The target is a DUF7079 domain-containing protein from Burkholderiaceae.

Target sequence: MGNPIDEKEKERIWATMAEFFVDNEIDYDYHAAKICAYPLQDLKEIFFREVAPVCGPNILTPIPPVWLSFDDEWVVREVKELLSKCRKSPLFRIRHELNVLYFRATLRHIWPEVEQAIKRQKDSGKRD

Starting minibinder sequence: SVEDEFRALARLAIQLIEYIANGGKGDDDDDDDDDDDAELIRYIIYMMAPLLAFLLRRYAEENA

Computed backbone of the complex, before any changes:
Amino acid sequence: MGNPIDEKEKERIWATMAEFFVDNEIDYDYHAAKICAYPLQDLKEIFFREVAPVCGPNILTPIPPVWLSFDDEWVVREVKELLSKCRKSPLFRIRHELNVLYFRATLRHIWPEVEQAIKRQKDSGKRD
Amino acid sequence: SVEDEFRALARLAIQLIEYIANGGKGDDDDDDDDDDDAELIRYIIYMMAPLLAFLLRRYAEENA
């Protein structure tokens, strides 16, 4: 039974997970090591429900992305704004749930890489 | 599964219909808020079609 992830921890997780959405070679183990202490199911929910809607458009465009990496403060700000809009607008919440469904369906190839890296880091014999 | 994704898409369509039917657009909402809702509704409908097409393609591939 895990403790609730506090807001500062979520901000760090958001910024870390954004690195899985850059259009470059991704060091999955390096980034996973920073977050592998958290429960895998919680990380999966944050990945698809909070980070993917902000960072996912970058990897779905056919035009090469302008961003080689995401600015941490930008990612945190955009996720906070997204969640705020979901709290204020039932219609935006429907839009958001549609995006979550879309990214769960279309990003099937990325999450397994993230998941396996998290599992490798948990199995490294140290608590992280 | 593809089936779960179809059900989730159907639930979102029903939620949209219920939002519209419940009058998120009362007579006192004839300002810029109506324009914001129309844009969001248009976005939702615009995205539902390609998602449905994607899910149908996946269903065909899994049952080929």
């Amino acid at each position: 039974m895990g403790n609730p992830i506090d807001e500062k921890e979520k901000e760090r997780i958001w910024a870390t997970m954004a690195e899985f959405f850059v259009d470059n070679e991704i060091d999955y183990d390096y980034h996973a090591a920073k977050i592998c202490a958290y429960p895998l199911q919680d990380l999966k929910e944050i990945f698809f429900r909070e980070v993917a809607p902000v960072c996912g458009p970058n990897i779905l465009t056919p035009i090469p992305p302008v961003w080689l990496s995401f600015d941490d403060e930008w990612v945190v700000r955009e996720v906070k704004e997204l969640l705020s809009k979901c709290r204020k607008s039932p219609l935006f919440r429907i839009r958001h749930e549609l995006n979550v469904l879309y990214f769960r369906a279309t990003l099937r190839h990325i999450w397994p890489e993230v998941e396996q890296a998290i599992k490798r880091q948990k199995d490294s014999g140290k608590r992280d | 599964s593809v089936e779960d994704e179809f059900r989730a898409l159907a639930r979102l369509a029903i939620q949209l219909i219920e939002y519209i039917a419940n009058g998120g657009k009362g007579d006192d909402d004839d300002d810029d808020d109506d324009d914001d809702d129309a844009e969001l509704i248009r976005y939702i409908i615009y995205m539902m079609a390609p998602l449905l097409a994607f899910l149908l393609r996946r269903y065909a591939e899994e049952n080929a």

Every complex we discuss is a predicted structure, and every effect on binding is computed from such structures rather than measured.

## Variant 1: L12K, L16I, L40P, R58Q

We begin with L12K, L16I, L40P and R58Q together. In the binder's first helix, L12 lies against target E97 and L98, while L16 grazes L91 and I94. In its second helix, L40 meets target L91 and F92, and R58 sits against the similarly charged R108.

The variant ranks far lower than the starting design, which remains our baseline. It has no reliable placement on the target. Proline may disrupt the second helix, and lysine may suit target L98 poorly, but we cannot separate the effects.

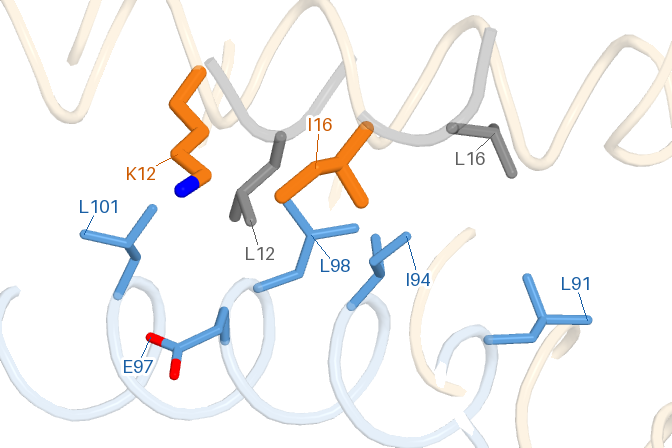
L12K and L16I, with old side chains in gray, new ones in orange, and target L91, I94, E97, L98 and L101 in blue. Throughout, dashed lines are the polar contacts of just the one model drawn; only those that persist from model to model count as bonds in the text.

## Variant 2: P50I

Now take P50I, which replaces a second-helix proline that has no consistent contact with the target.

The mutation is predicted to be beneficial, and it joins the baseline. I50 rests on target I59 and L60, and binder Y43 and M47 now reach L60 too, although binder L9 loses target L101. Isoleucine probably helps by covering this hydrophobic loop, and removing proline may also steady the helix.

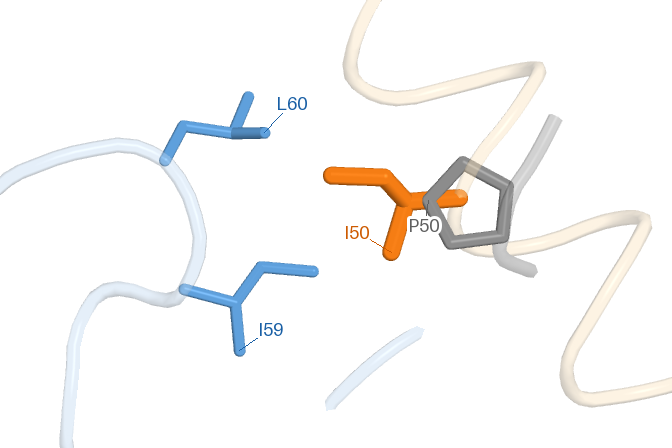
P50I beside target I59 and L60.

## Variant 3: D31Q

D31Q removes a negative charge from the second helix, at a position with no regular partner on the target.

The predicted effect is neutral, so we keep the baseline. Glutamine finds no partner either, which likely explains the indifference. Binder Y43 loses its contact with target L60 at no evident cost.

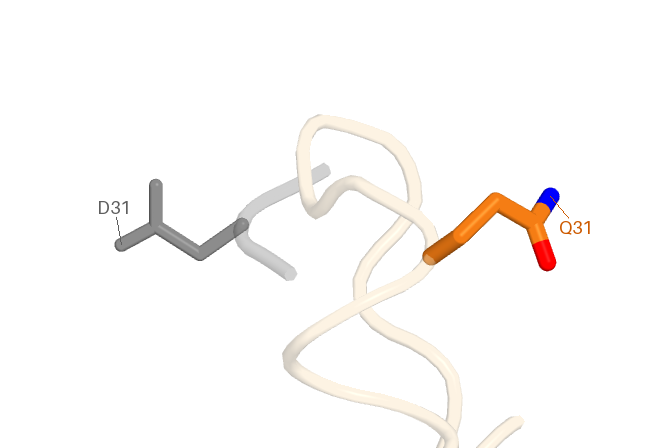
D31Q, with the old binder overlaid on the new pose and no target residue near enough to draw.

## Variant 4: E5W

Binder E5, early in the first helix, lies against target L101 and A105. What happens with E5W?

This variant ranks far lower and is set aside. Tryptophan keeps both contacts and adds target R104, while binder Y43 gains a hydrogen bond to target N99. However, binder Y43 and M47 lose target L60, and I50 loses target I59. Perhaps the bulky ring shifts the binder away from that loop.

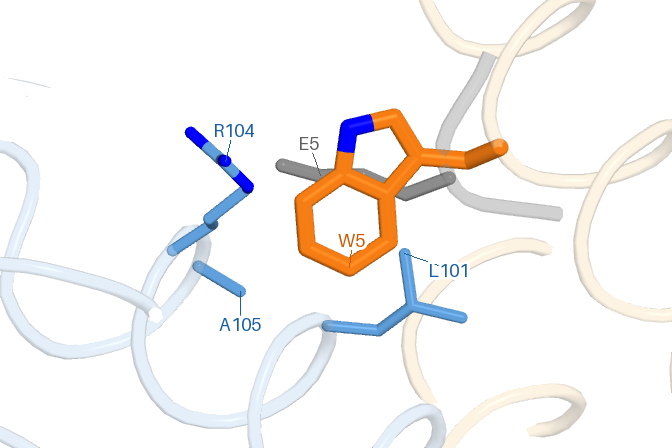
E5W with target L101, R104 and A105.

## Variant 5: I44K

I44K puts lysine in the second helix, where isoleucine sits among target L91, I94 and R95.

The predicted effect is strongly negative, and I44 stays. No dependable arrangement of the complex emerges. A plausible reason is that lysine would bury a charge between hydrophobic side chains, right beside a positive arginine.

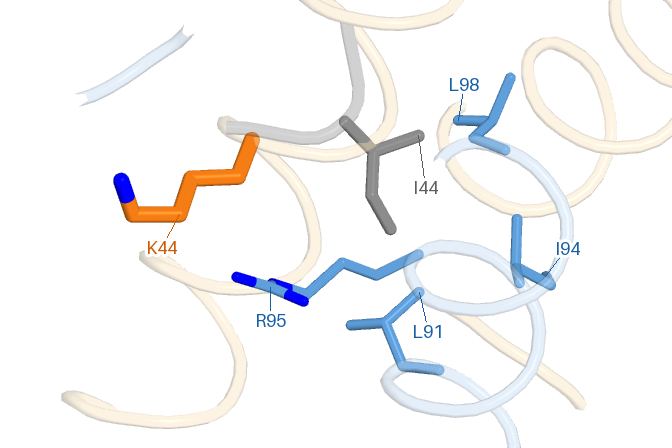
I44K overlaid on the baseline pose, with target L91, I94, R95 and L98.

## Variant 6: Y19L, M47I, R58M, E62R

Here we combine Y19L, M47I, R58M and E62R. Binder Y19 covers target P90 and L91, and M47 touches target L60, L98, N99 and Y102. Binder R58 is near target R108, while E62 has no lasting contact.

The combination is predicted to be strongly deleterious and is dropped. Its position on the target is too uncertain to read contacts from. Reduced reach at 19 or 47 could be responsible, though neither mutation is isolated here.

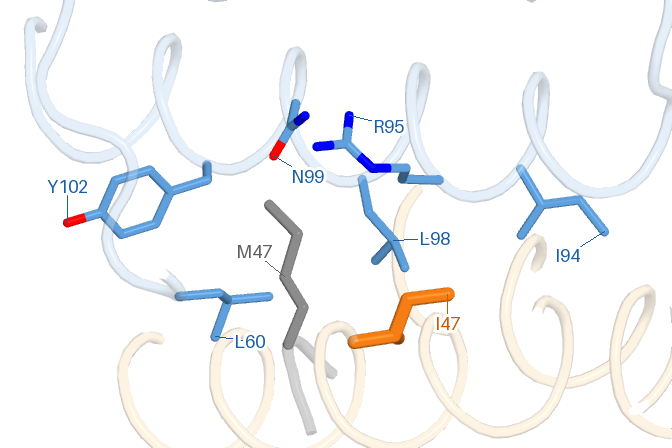
M47I overlaid on the baseline pose, with target residues including L60, L98, N99 and Y102.

## Variant 7: E5D, D31Q, Y46R, M48I

Next come E5D, D31Q, Y46R and M48I. In the baseline, binder E5 touches target L101 and A105, and D31 has no regular partner. In the second helix, Y46 leans on target L60 and M48 on target L98.

The variant ranks higher, and all four mutations enter the baseline. D5 keeps target L101 and forms a salt bridge with R108, while R46 and I48 retain their predecessors' partners. Binder M47 gains target R95, and L51 trades target L101 for L98. The charge pair or the adjusted packing may help, but no single mutation can take the credit.

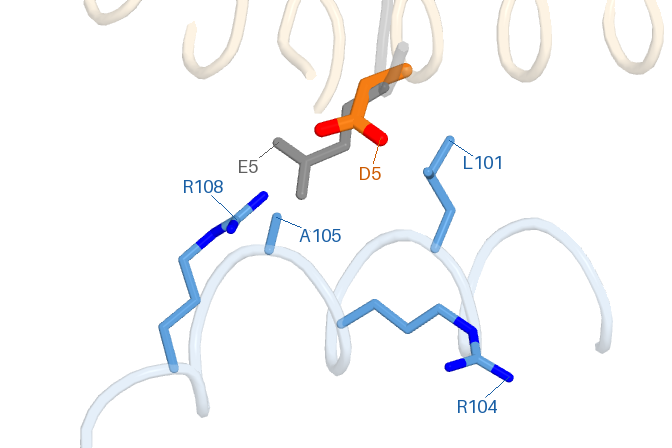
E5D with target L101, R104, A105 and R108.

## Variant 8: R58I

Binder R58 places a positive charge close to target R108. R58I substitutes an uncharged side chain.

The ranking is about the same, and we keep R58. Isoleucine only brushes R108, and binder L51 regains target L101. Apparently the repulsion costs little, perhaps because water screens the two arginines.

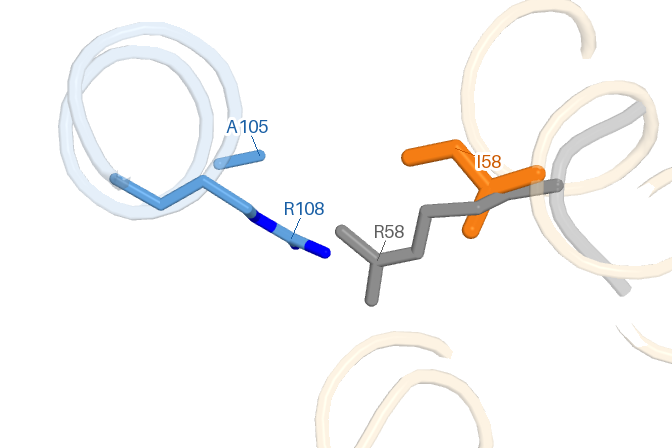
R58I near target A105 and R108.

## Variant 9: Q15E, Y19W, I48M, A53R

Consider Q15E, Y19W, I48M and A53R. In the first helix, Q15 touches target I94, and Y19 touches P90 and L91. In the second, I48 meets target L98, while A53 makes no consistent contact.

Together their predicted effect is negative, so the baseline stands. Positions 15, 19 and 48 keep their partners, E15 adds a salt bridge to target R93, and R53 finds no partner. Binder M47 does lose target R95, but the contacts offer no clear explanation. Notice that an added salt bridge does not guarantee a higher rank.

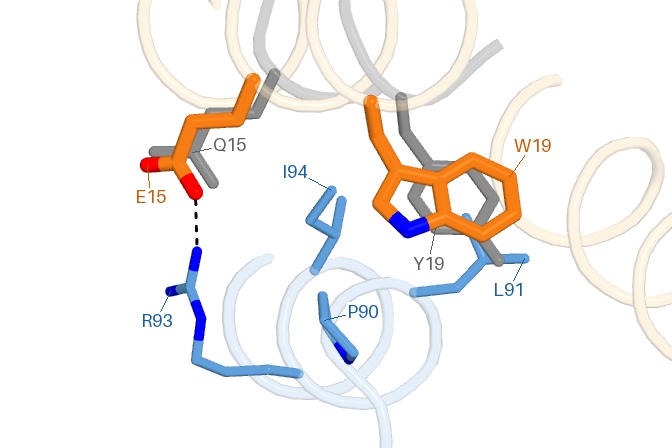
Y19W and Q15E with target P90, L91, R93 and I94.

## Variant 10: D37F, L40F, I41D, M47Q

D37F, L40F, I41D and M47Q all fall in the second helix. Binder D37, L40 and I41 surround target L91, with L40 also reaching F92 and R95. Binder M47 touches target I59, R95, L98 and N99.

This set ranks far below the baseline and is discarded. The prediction yields no trustworthy complex. Two large rings and a relocated charge may spoil the fit around target L91, and glutamine at 47 may contribute.

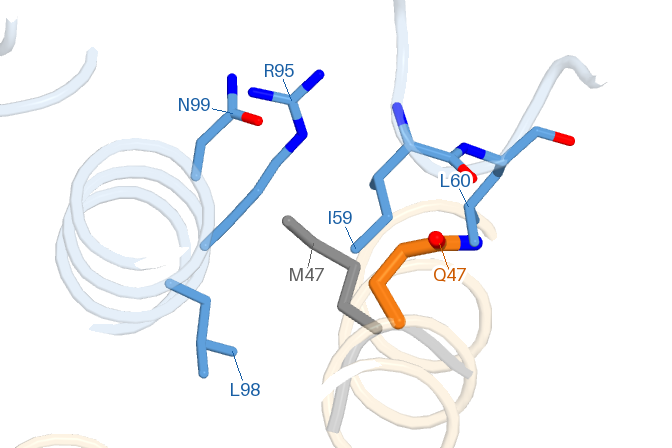
M47Q overlaid on the baseline pose, with target I59, L60, R95, L98 and N99.

## Variant 11: M47K

M47K changes only the methionine that spans the target's loop, at I59, and its helix, at R95, L98 and N99.

It is predicted to be deleterious, so methionine remains. Lysine merely skims target N99. Binder Y43 loses its hydrogen bond to target N58, and both Y43 and R46 lose target L60, although binder L51 picks up L101. A charged tip probably fits this largely hydrophobic spot poorly, disturbing its neighbors as well.

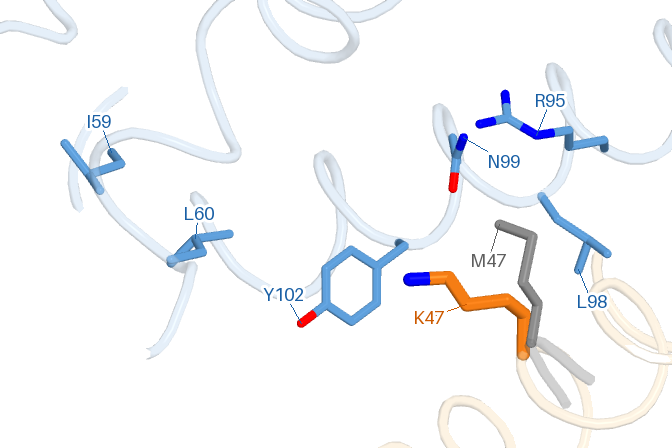
M47K with target I59, L60, R95, L98, N99 and Y102.

## Variant 12: I44F

We return to binder I44, now touching target L91, I94, R95 and L98. I44F keeps it hydrophobic and makes it aromatic.

The variant ranks far lower, and we retain isoleucine. As with lysine, the binder cannot be placed with confidence. Taken together, the two results suggest that this site needs a compact shape as well as a nonpolar surface.

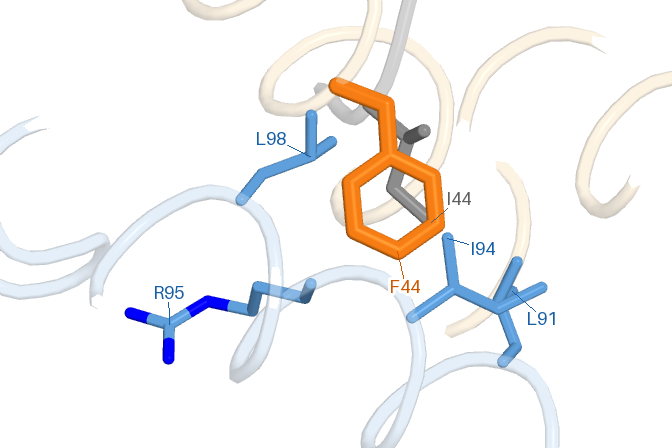
I44F with target L91, I94, R95 and L98.

## Variant 13: F54D

Farther along the second helix, F54 rests on target A105 and T106. F54D swaps its ring for a short acidic group.

The mutation is predicted to be neutral and is not adopted. Aspartate makes no persistent contact, and binder I50 loses target L60. The ring's contacts seem to contribute little, perhaps because they lie toward the edge of the interface.

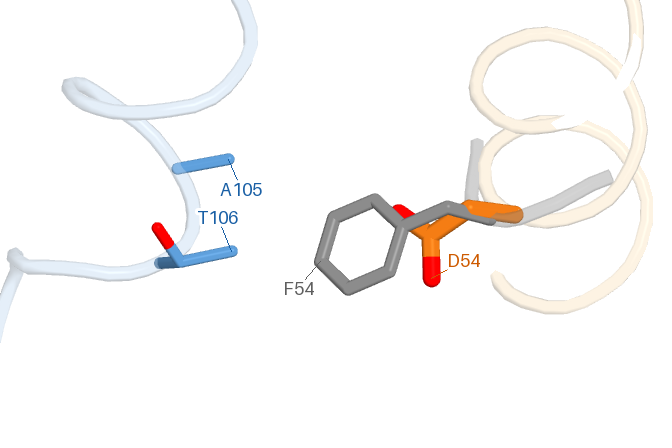
F54D with target A105 and T106.

## Variant 14: L40I

Binder L40 touches target L91, F92 and R95. L40I preserves its size and moves the branch closer to the backbone.

The predicted effect is negative, and leucine stays. I40 holds only L91, although binder Y43 gains a hydrogen bond to target R95. Leucine's more distant branch probably supplies the reach needed to cover this patch.

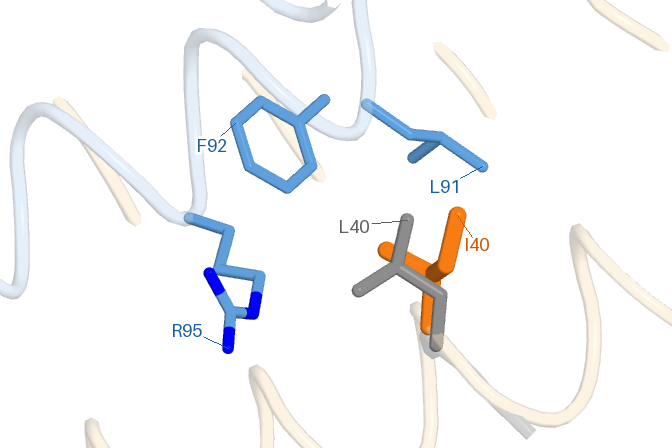
L40I with target L91, F92 and R95.

## Variant 15: D27H

D27H takes us to the binder's connecting loop, where aspartate has only glancing contact with target K88 and P90.

This variant ranks about level with the baseline, which we keep. Histidine has no consistent partner, and binder L51 gains target L101. The position likely matters little to the interface.

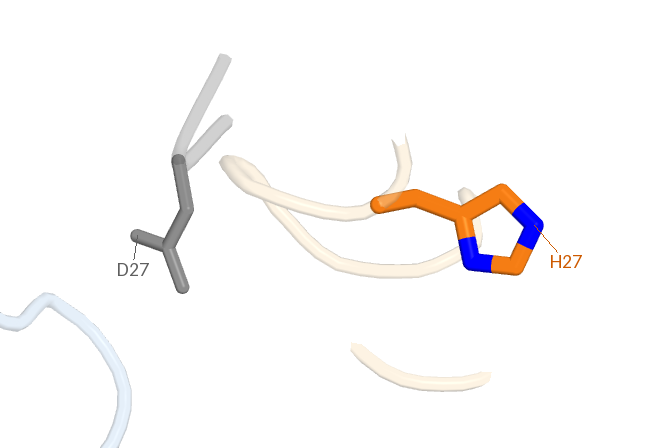
D27H, with the old binder overlaid on the new pose and no target residue near enough to draw.

## Variant 16: D5E

D5E restores the original glutamate where binder D5 touches target L101 and pairs with R108.

The reversal is predicted to be neutral, so D5 stays. Glutamate keeps both interactions and adds target A105, while binder L51 moves from target L98 to L101. Either acid evidently serves here, which suggests that E5D was not needed for the gain in variant 7.

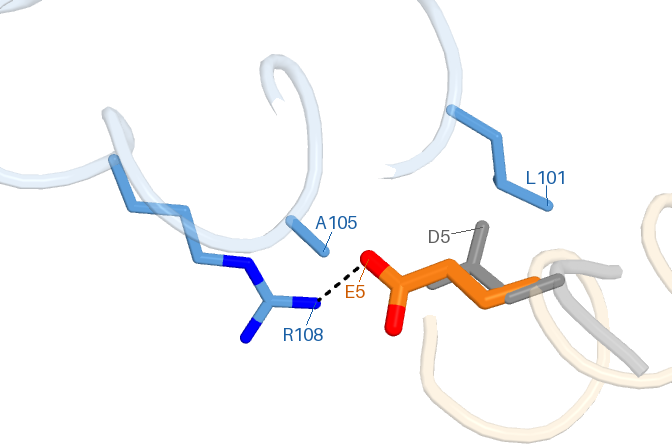
D5E with target L101, A105 and R108.

## Variant 17: M47D

M47D introduces a negative charge where binder M47 contacts target I59, R95, L98 and N99.

The variant ranks lower and is not kept. Aspartate retains I59 and forms a salt bridge with R95, but gives up L98 and N99. Binder L40 loses target R95, Y43 loses its hydrogen bond to N58, and I50 loses L60, while L51 gains L101. With both charges disfavored at 47, methionine's long nonpolar chain is probably what counts.

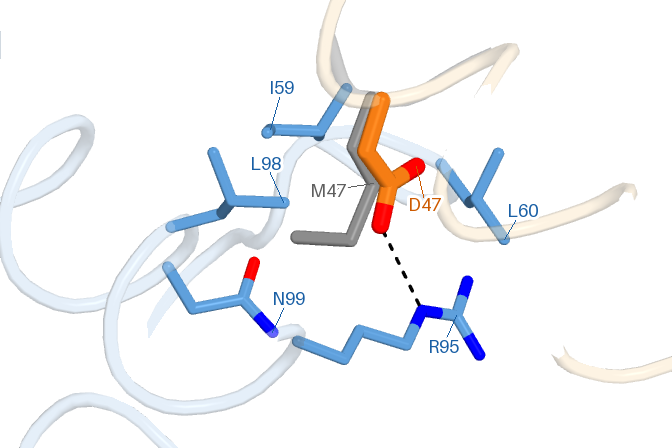
M47D with target I59, L60, R95, L98 and N99.

## What this target wants

Our best design is variant 7, which carries E5D, D31Q, Y46R, M48I and P50I and ranks far higher than the start.

Final sequence: SVEDDFRALARLAIQLIEYIANGGKGDDDDQDDDDDDAELIRYIIRMIAILLAFLLRRYAEENA

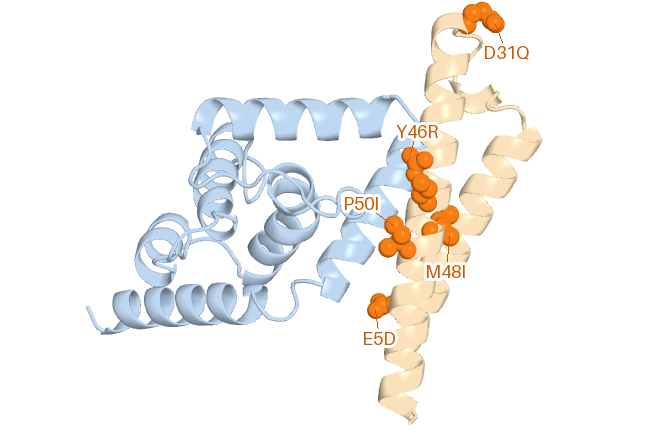
The final complex, with the target in pale blue, the binder in pale orange, and side chains that differ from the start as orange spheres.

The predictions favor a closely fitted hydrophobic face on the binder's second helix. That means leucine at 40 to reach target L91, F92 and R95, compact isoleucine at 44 among L91, I94, R95 and L98, and methionine at 47 between the target's helix and loop. Isoleucine at 50, covering target I59 and L60, is the only mutation predicted to be beneficial on its own.

Around that core, binder L12, Y19, Y43 and L51 make modelled contacts, though none is tested alone. Binder position 5 accepts either acid near target R108, and positions 27, 31, 54 and 58 tolerate the single substitutions tried.

The predictions argue against a charge at binder position 47, lysine or phenylalanine at 44, isoleucine at 40, tryptophan at 5 and proline at 50. Within the core, they favor keeping well-shaped nonpolar packing over trading it for a salt bridge.